Redesigning a nanobody against GroES

A glutamate on one strand of GroES, the bacterial co-chaperonin, stood out at this site: the starting nanobody met it with a salt bridge, a hydrogen bond and an aromatic ring. Every structure and binding change here was computed, and none was measured at the bench.

Target: MKIRPLDDRVVVEPSEPEEKTAGGIVLPDTAREKPLHGKVIAAGPGKLLEKSGERGKMSVKVGDTVIYGKYSGTEVELEGEKYVILRESDILAIQE

Starting nanobody: EVQLVESGGGLVQPGGSLRLSCAASGFTVYYSSVSWVRQAPGKGLEWIGRIYAFGVIEYNPSLKSLVTISRDNSKNTLYLQMNSLRAEDTATYYCAKLGRGSYGPAYNIGALAYWGQGTTVTVSS

Predicted structure:
Amino acid sequence: MKIRPLDDRVVVEPSEPEEKTAGGIVLPDTAREKPLHGKVIAAGPGKLLEKSGERGKMSVKVGDTVIYGKYSGTEVELEGEKYVILRESDILAIQE
Amino acid sequence: EVQLVESGGGLVQPGGSLRLSCAASGFTVYYSSVSWVRQAPGKGLEWIGRIYAFGVIEYNPSLKSLVTISRDNSKNTLYLQMNSLRAEDTATYYCAKLGRGSYGPAYNIGALAYWGQGTTVTVSS
């Protein structure tokens, strides 16, 4: 199965695990506003610009390490592996 | 069950080249992150690089000029091409995968849960 992000979306592999109890319950993050890091593994062609009919240029590219909010985007599972789909606006920064 | 089997190691002369293979089973390499790691005799583990899902590759900056990671999705196999080998490249080379639901930056090998048996490369005259 292959996923192709649309418009200004990107697929990101998170770099930090969720913390869990022995029973598998996700612990509250004591720094709930702390952003997450991840690797962009796929990127869409850019948002369709209604006025021109062209695609807007993406600020992020495949291979970038990005910083995003903990509750941003939508989690997706691909063959047992967990990823997150973000819109460009969900990305706070590119880590250089 | 996740399994990784390295092969292609052996004796090679300084300045030589060698391609290692990592045959994967129990998961699809295209949708997974897999890392190459080596351990020289008497030394700690050294991260070489990681290939991410969909083909993004990240290298250890100190080894980037010496190695190339690739994969063949039809064979579910990863490769490590090594060139201009030196005596200090003598090591056991491993491919390894993150555990289910685990994540970590590429350089953090402590998050790797599934390891192959390793293949030994000896660079010597």

Numbering is sequential along each chain, with no antibody scheme. That glutamate was target Glu13. Each mutant was made from the running best, initially the starting nanobody, and only improvements were carried forward.

In Y31N+S32K+R50Y+Y103H, binder Tyr31 had rested on target Met1, Leu78 and Glu79, Ser32 had hydrogen-bonded to target Glu81, Arg50 had paired with target Glu13, and Tyr103 had covered target Pro14 through Pro17. With these swaps present, the predicted hold loosened sharply. No reliable pose emerged, and no single swap could be blamed.

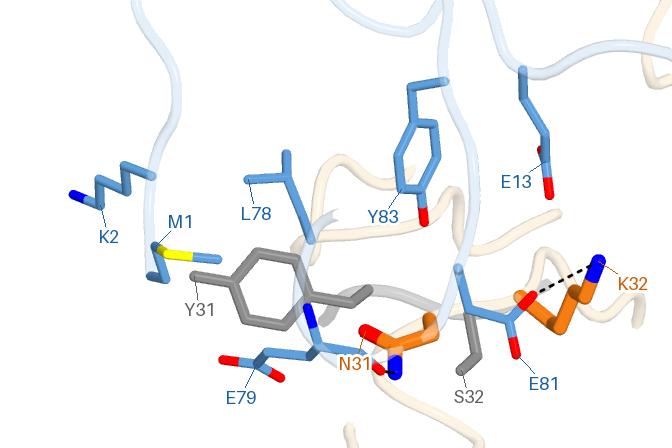
Y31N and S32K with target Met1, Leu78, Glu79 and Glu81, old side chains in gray, new in orange and target residues in blue. The close-ups each come from a single predicted structure, whose polar contacts are dashed; the discussion ignores those that don't recur across predictions.

R100S replaced a CDR3 arginine that only grazed target Gly80. Checked in silico, it looked like a wash. The serine hydrogen-bonded to that glycine's backbone, apparently for little benefit.

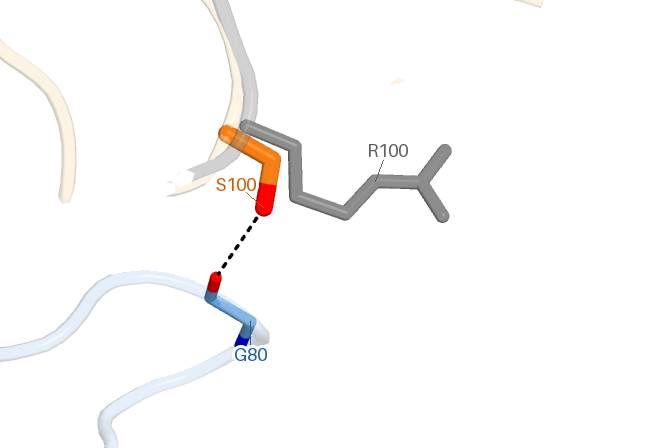
R100S with target Gly80.

Y30I+R50S+E58N+Y103F changed binder Tyr30, which lay against target Lys2, the salt-bridge partners of target Glu13 and Lys39, and the ring over target Pro14 through Pro17. Predicted binding worsened greatly. The pose became uncertain, plausibly from losing the charge pairs, though the other swaps may have contributed.

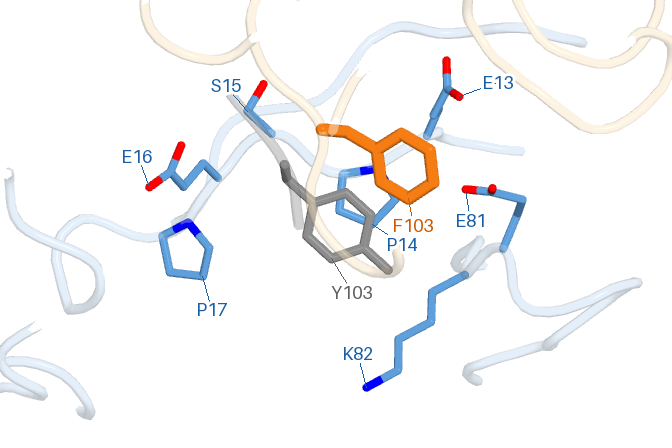
Y103F with target Pro14, Ser15, Glu16 and Pro17.

R50K exchanged the CDR2 arginine paired with target Glu13. Provided lysine was there, the modelled hold tightened, and this became the running best. The salt bridge remained, so the contacts did not explain the gain; perhaps the smaller charged group fitted more easily.

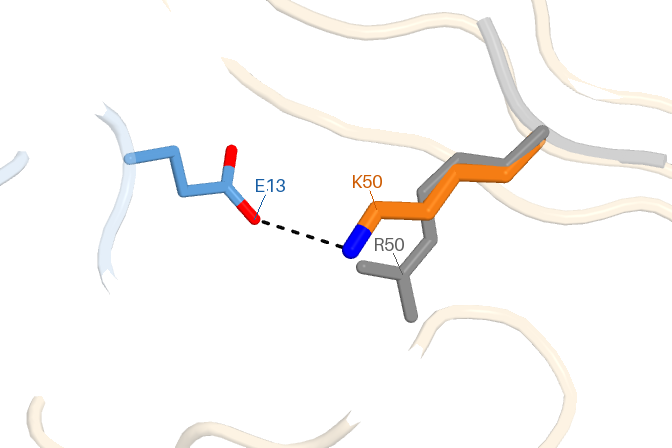
R50K with target Glu13.

K50R+L98P+G104S+L112F restored arginine opposite target Glu13 and altered CDR3, where Leu98 had brushed that glutamate, Gly104 had brushed target Ser15, and Leu112 had no lasting contact. In silico, it looked like a downgrade. The salt bridge persisted, binder Pro98 made no stable contact, and Ser104 bonded backbone to backbone with target Ser15. Undoing R50K probably accounted for some of the loss.

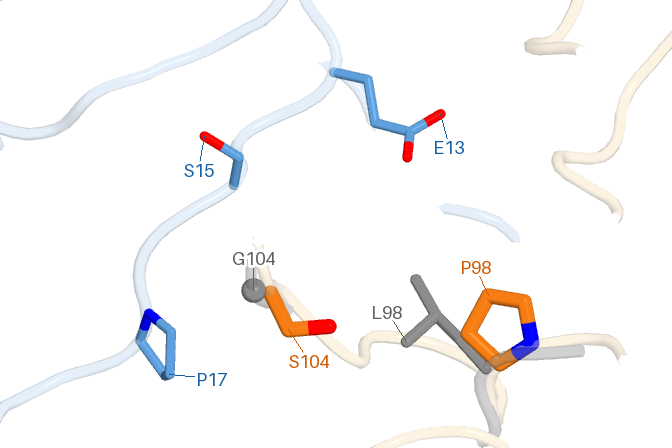
G104S and L98P with target Glu13, Ser15 and Pro17.

S33M replaced the CDR1 serine hydrogen-bonded to target Glu13. The predicted consequence was much weaker binding. No dependable pose was found; methionine lacks the hydroxyl and may have been too bulky here.

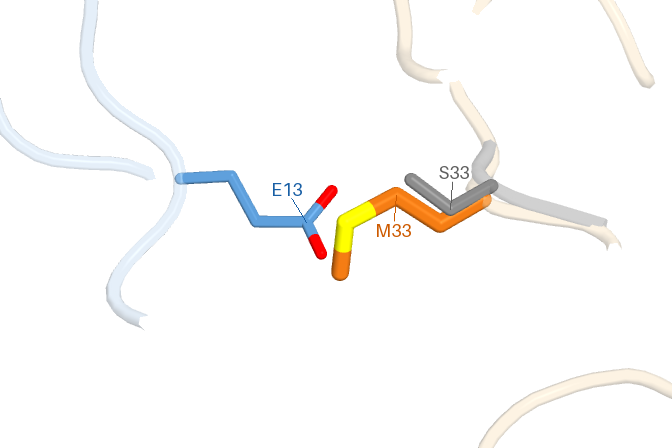
S33M laid onto the earlier pose, with target Glu13.

S33I+Y52F+A53G+V56L changed that serine and part of CDR2: Tyr52 had lain across target Glu13, Lys39 and Ile41, Ala53 against target Tyr83, and Val56 against target Lys39 and Ile41. With these in place, the predicted hold loosened drastically. The binder could not be placed confidently. Losing its Ser33 hydroxyl was again a suspect, though not isolated here.

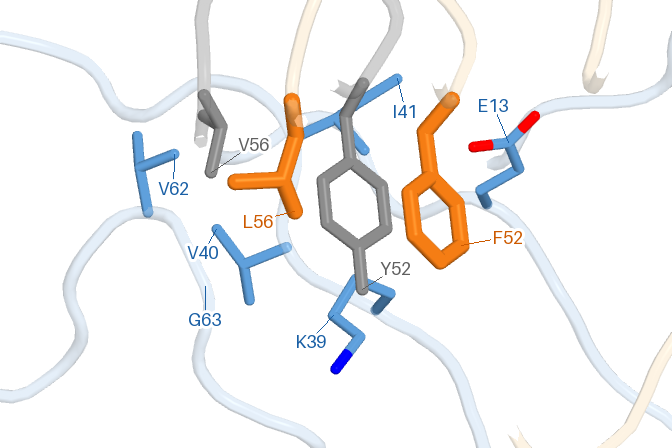
Y52F and V56L with target Glu13, Lys39 and Ile41.

G104S alone replaced the CDR3 glycine that skimmed target Ser15. On computation it looked like an upgrade, and it joined R50K in the running best. The serine touched target Pro14 and Ser15 only lightly, which hardly explained the gain. Being less flexible than glycine, it may have steadied the loop.

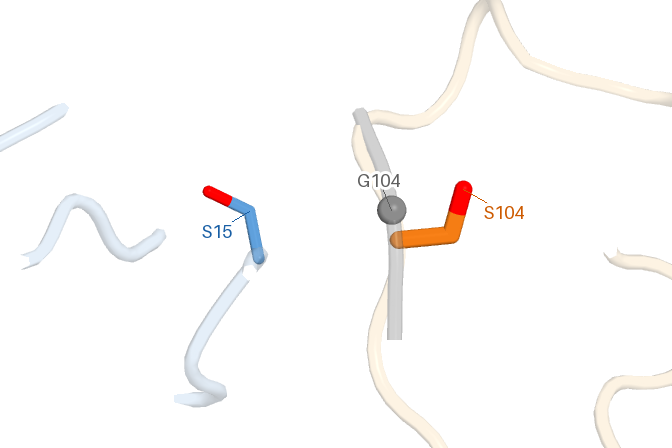
G104S with target Ser15.

Y31R+S32N+V56L+S104K replaced the ring on target Met1, Leu78 and Glu79, the serine bonded to target Glu81, the valine on target Lys39 and Ile41, and the newly added serine. Predicted binding fell steeply. Binder Arg31 formed a salt bridge and Asn32 a hydrogen bond with target Glu79, Leu56 also reached target Val62 and Gly63, and Lys104 made a backbone bond with target Ser15. These gains may not have repaid the contacts lost at target Leu78 and Glu81.

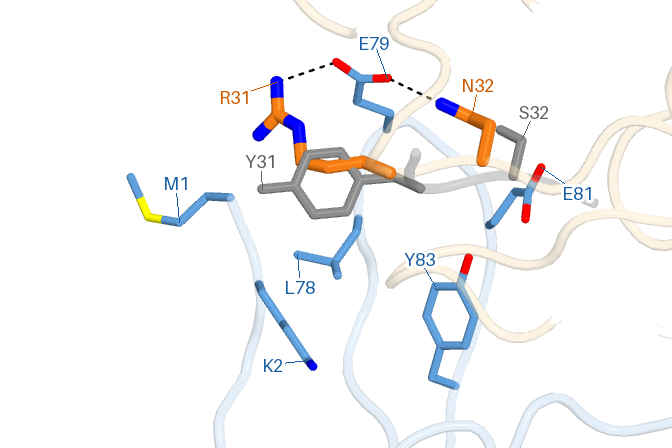
Y31R and S32N with target Met1, Leu78, Glu79 and Glu81.

In A53G+G101F+Y103R+S104G, binder Ala53 had touched target Tyr83, Gly101 had no regular partner, and Tyr103 and Ser104 had sat by target Pro14 and Ser15. Given these swaps, the modelled hold loosened. Binder Phe101 reached target Lys82 and Arg103 preserved the tyrosine's packing, but Gly53 scarcely met target Tyr83. That thinner contact and the reversal of G104S were plausible costs.

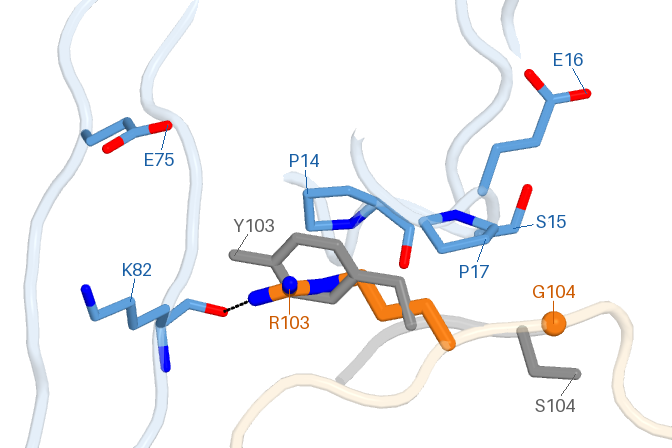
Y103R and S104G with target Pro14, Ser15, Glu16 and Glu75.

Y31E removed the CDR1 tyrosine that covered target Met1, Leu78 and Glu79 and hydrogen-bonded to the N-terminal backbone. Checked in silico, it came out a downgrade. The glutamate still bonded to target Met1, but left Leu78 and sat close to Glu79, while binder Ser32 lost its bond to target Glu81. Charge repulsion and poorer packing probably both hurt.

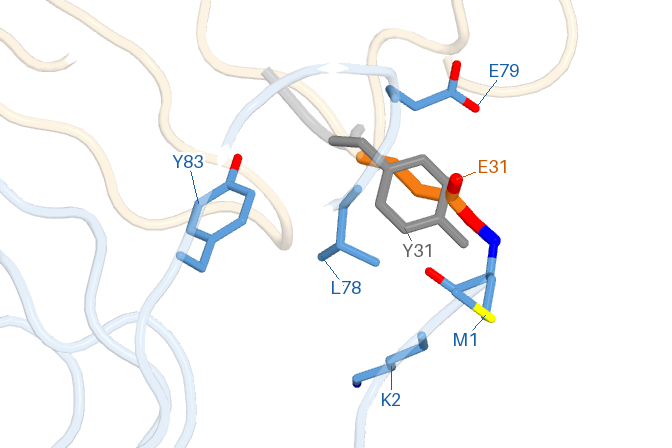
Y31E with target Met1, Leu78 and Glu79.

F54Y added a hydroxyl to the CDR2 ring nestled against target Ile41, Ala42 and Leu78. Binding was predicted to worsen. The tyrosine reached target Lys2 and bonded to the backbone of target Ile3, but both it and binder Tyr31 came off target Leu78. Satisfying the hydroxyl seemingly cost hydrophobic packing.

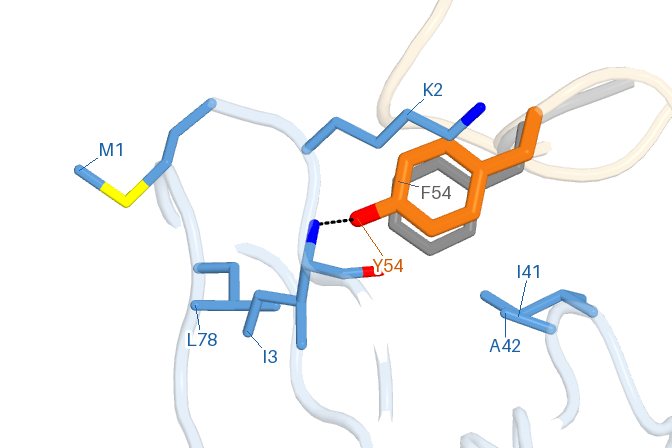
F54Y with target Lys2, Ile3, Ile41, Ala42 and Leu78.

Y52D replaced the CDR2 ring spanning target Glu13, Lys39 and Ile41. With aspartate present, the expected hold was far looser. No trustworthy pose remained, likely because a broad packing surface had given way to a negative charge near target Glu13.

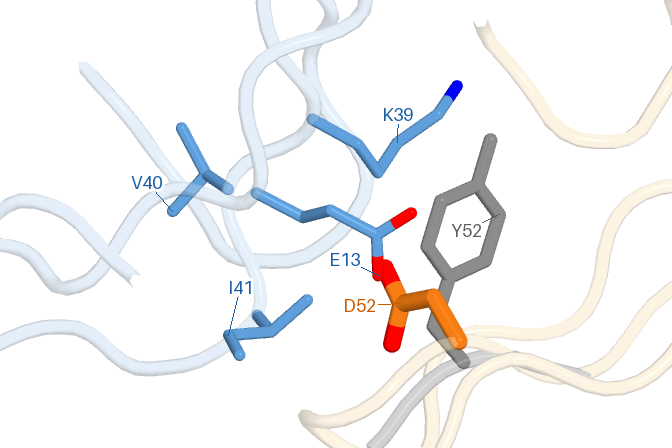
Y52D laid onto the earlier pose, with target Glu13, Lys39 and Ile41.

K50T+V56W+Y103L+S104N altered the lysine paired with target Glu13, the valine on target Lys39 and Ile41, and the CDR3 residues beside target Pro14 and Ser15. Computationally, it looked like a major downgrade. The pose was unresolved; the missing charge and the bulky tryptophan were both possible causes.

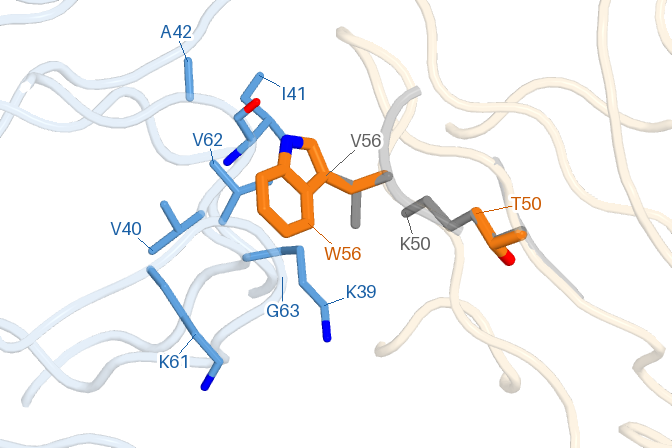
V56W and K50T laid onto the earlier pose, with target Lys39, Ile41 and Val62.

Y31F removed just the hydroxyl that bonded to the backbone of target Met1 and Lys2. Predicted binding held about level, and the running best kept tyrosine. Phenylalanine still covered target Met1, Leu78 and Glu79 and retained the backbone bond to target Tyr83, suggesting that the ring mattered more than its hydroxyl.

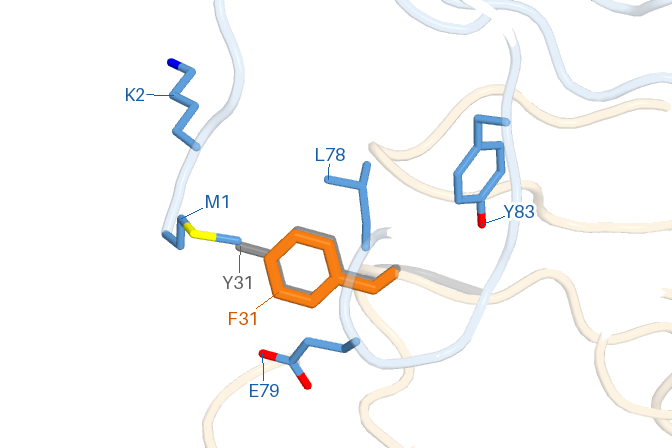
Y31F with target Met1, Leu78, Glu79 and Tyr83.

F54H changed the ring lying on target Ile41, Ala42 and Leu78. Once histidine was there, the modelled hold loosened greatly. It merely grazed target Ile3 and Ile41, and was probably too small and polar for this greasy patch.

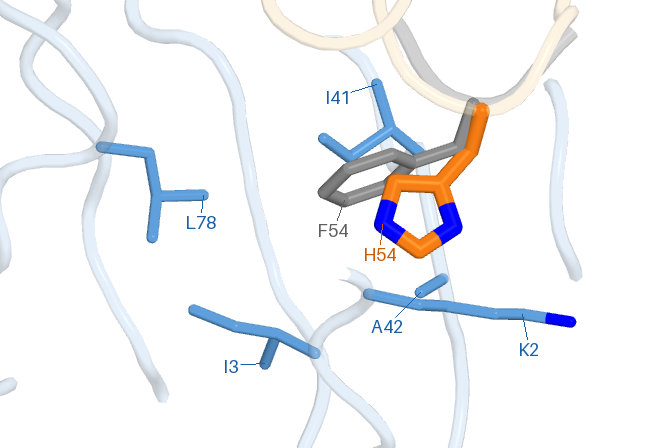
F54H with target Ile3, Ile41, Ala42 and Leu78.

In I57T+G99E+R100F+Y103R, binder Ile57 and Gly99 had lacked steady contacts, Arg100 had by now bonded to the backbone of target Gly80, and Tyr103 had lain along target Pro14 through Glu16. Checked in silico, it looked like an upgrade and became the running best. Binder Arg103 formed a salt bridge with target Glu75, Phe100 settled on target Gly80 and Glu81, and the binder's Gly101 backbone bonded to both. Binder Ser104 gained a backbone bond to target Ser15, while Glu99 only brushed target Glu81 and Thr57 stayed clear. A better-seated CDR3 seemed the likely reason, but no swap was isolated, and Y103R had also appeared in a losing mutant.

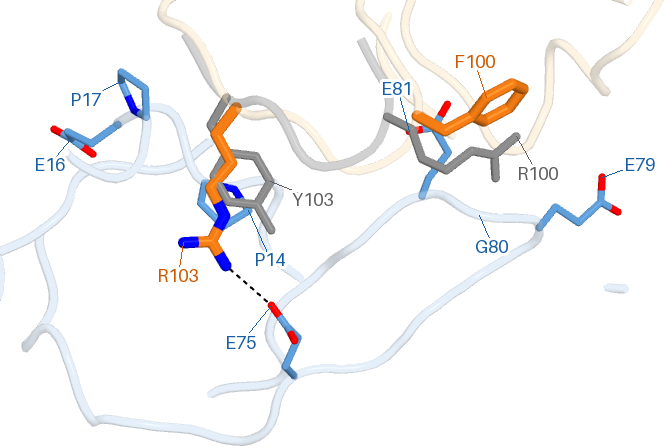
Y103R and R100F with target Glu75, Gly80 and Glu81.

K50R+Y52K+G101K+P105D changed the lysine and tyrosine at target Glu13, the glycine bonded to target Gly80 and Glu81, and a proline skimming target Ser15 and Pro17. Predicted binding deteriorated badly. No convincing pose resulted, in keeping with earlier hints that binder Lys50 and Tyr52 were worth retaining.

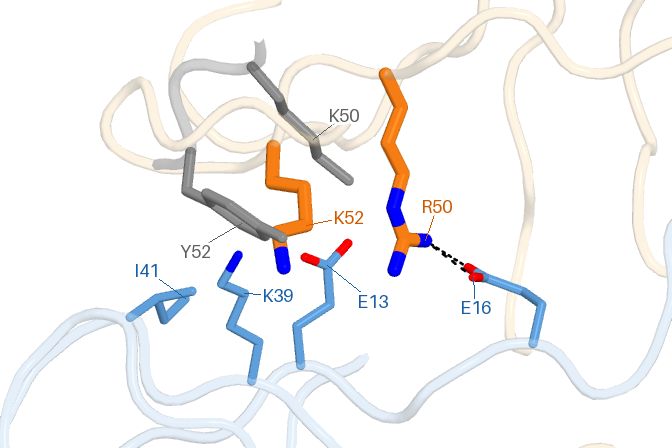
Y52K and K50R with target Glu13, Lys39 and Ile41.

E58Q neutralized the CDR2 glutamate paired with target Lys39. With glutamine present, the predicted hold stayed about the same, so the swap was not kept. Only a faint contact remained, suggesting that this salt bridge contributed little.

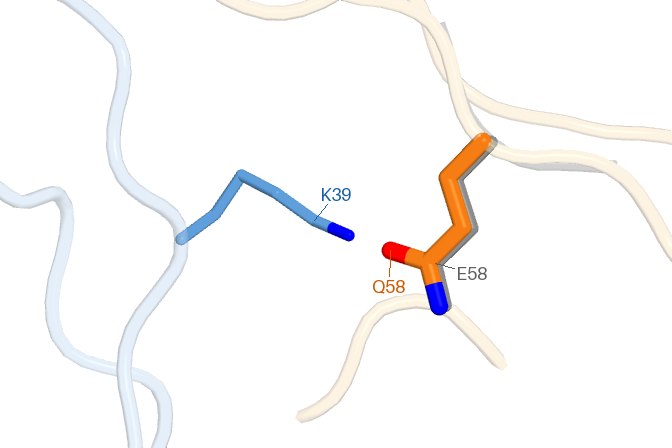
E58Q with target Lys39.

The overall best carried R50K+I57T+G99E+R100F+Y103R+G104S. It was predicted to bind far better than the start, with moderate confidence in its modelled interface.

Final nanobody: EVQLVESGGGLVQPGGSLRLSCAASGFTVYYSSVSWVRQAPGKGLEWIGKIYAFGVTEYNPSLKSLVTISRDNSKNTLYLQMNSLRAEDTATYYCAKLEFGSRSPAYNIGALAYWGQGTTVTVSS

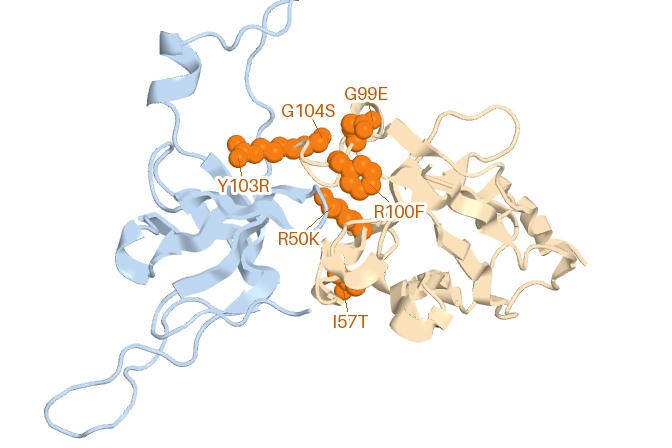
The final complex, target in pale blue and binder in pale orange, with side chains that differ from the start as orange spheres.

The predictions favored a binder that surrounded target Glu13 with a small hydrogen-bonding Ser33, an aromatic Tyr52, and lysine rather than arginine at position 50. They favored an aromatic ring at binder position 31, hydroxyl optional, over target Met1 and Leu78, and plain phenylalanine at binder position 54 against target Ile41. In CDR3 they preferred Ser104 to glycine and, as part of a set, Phe100 on target Gly80 and Glu81 with Arg103 reaching target Glu75. The charge at binder position 58 looked dispensable. On the binder, they argued against bulk at 33, charged side chains at 31 or 52, and more polar rings at 54, even where a swap offered a new hydrogen bond or salt bridge.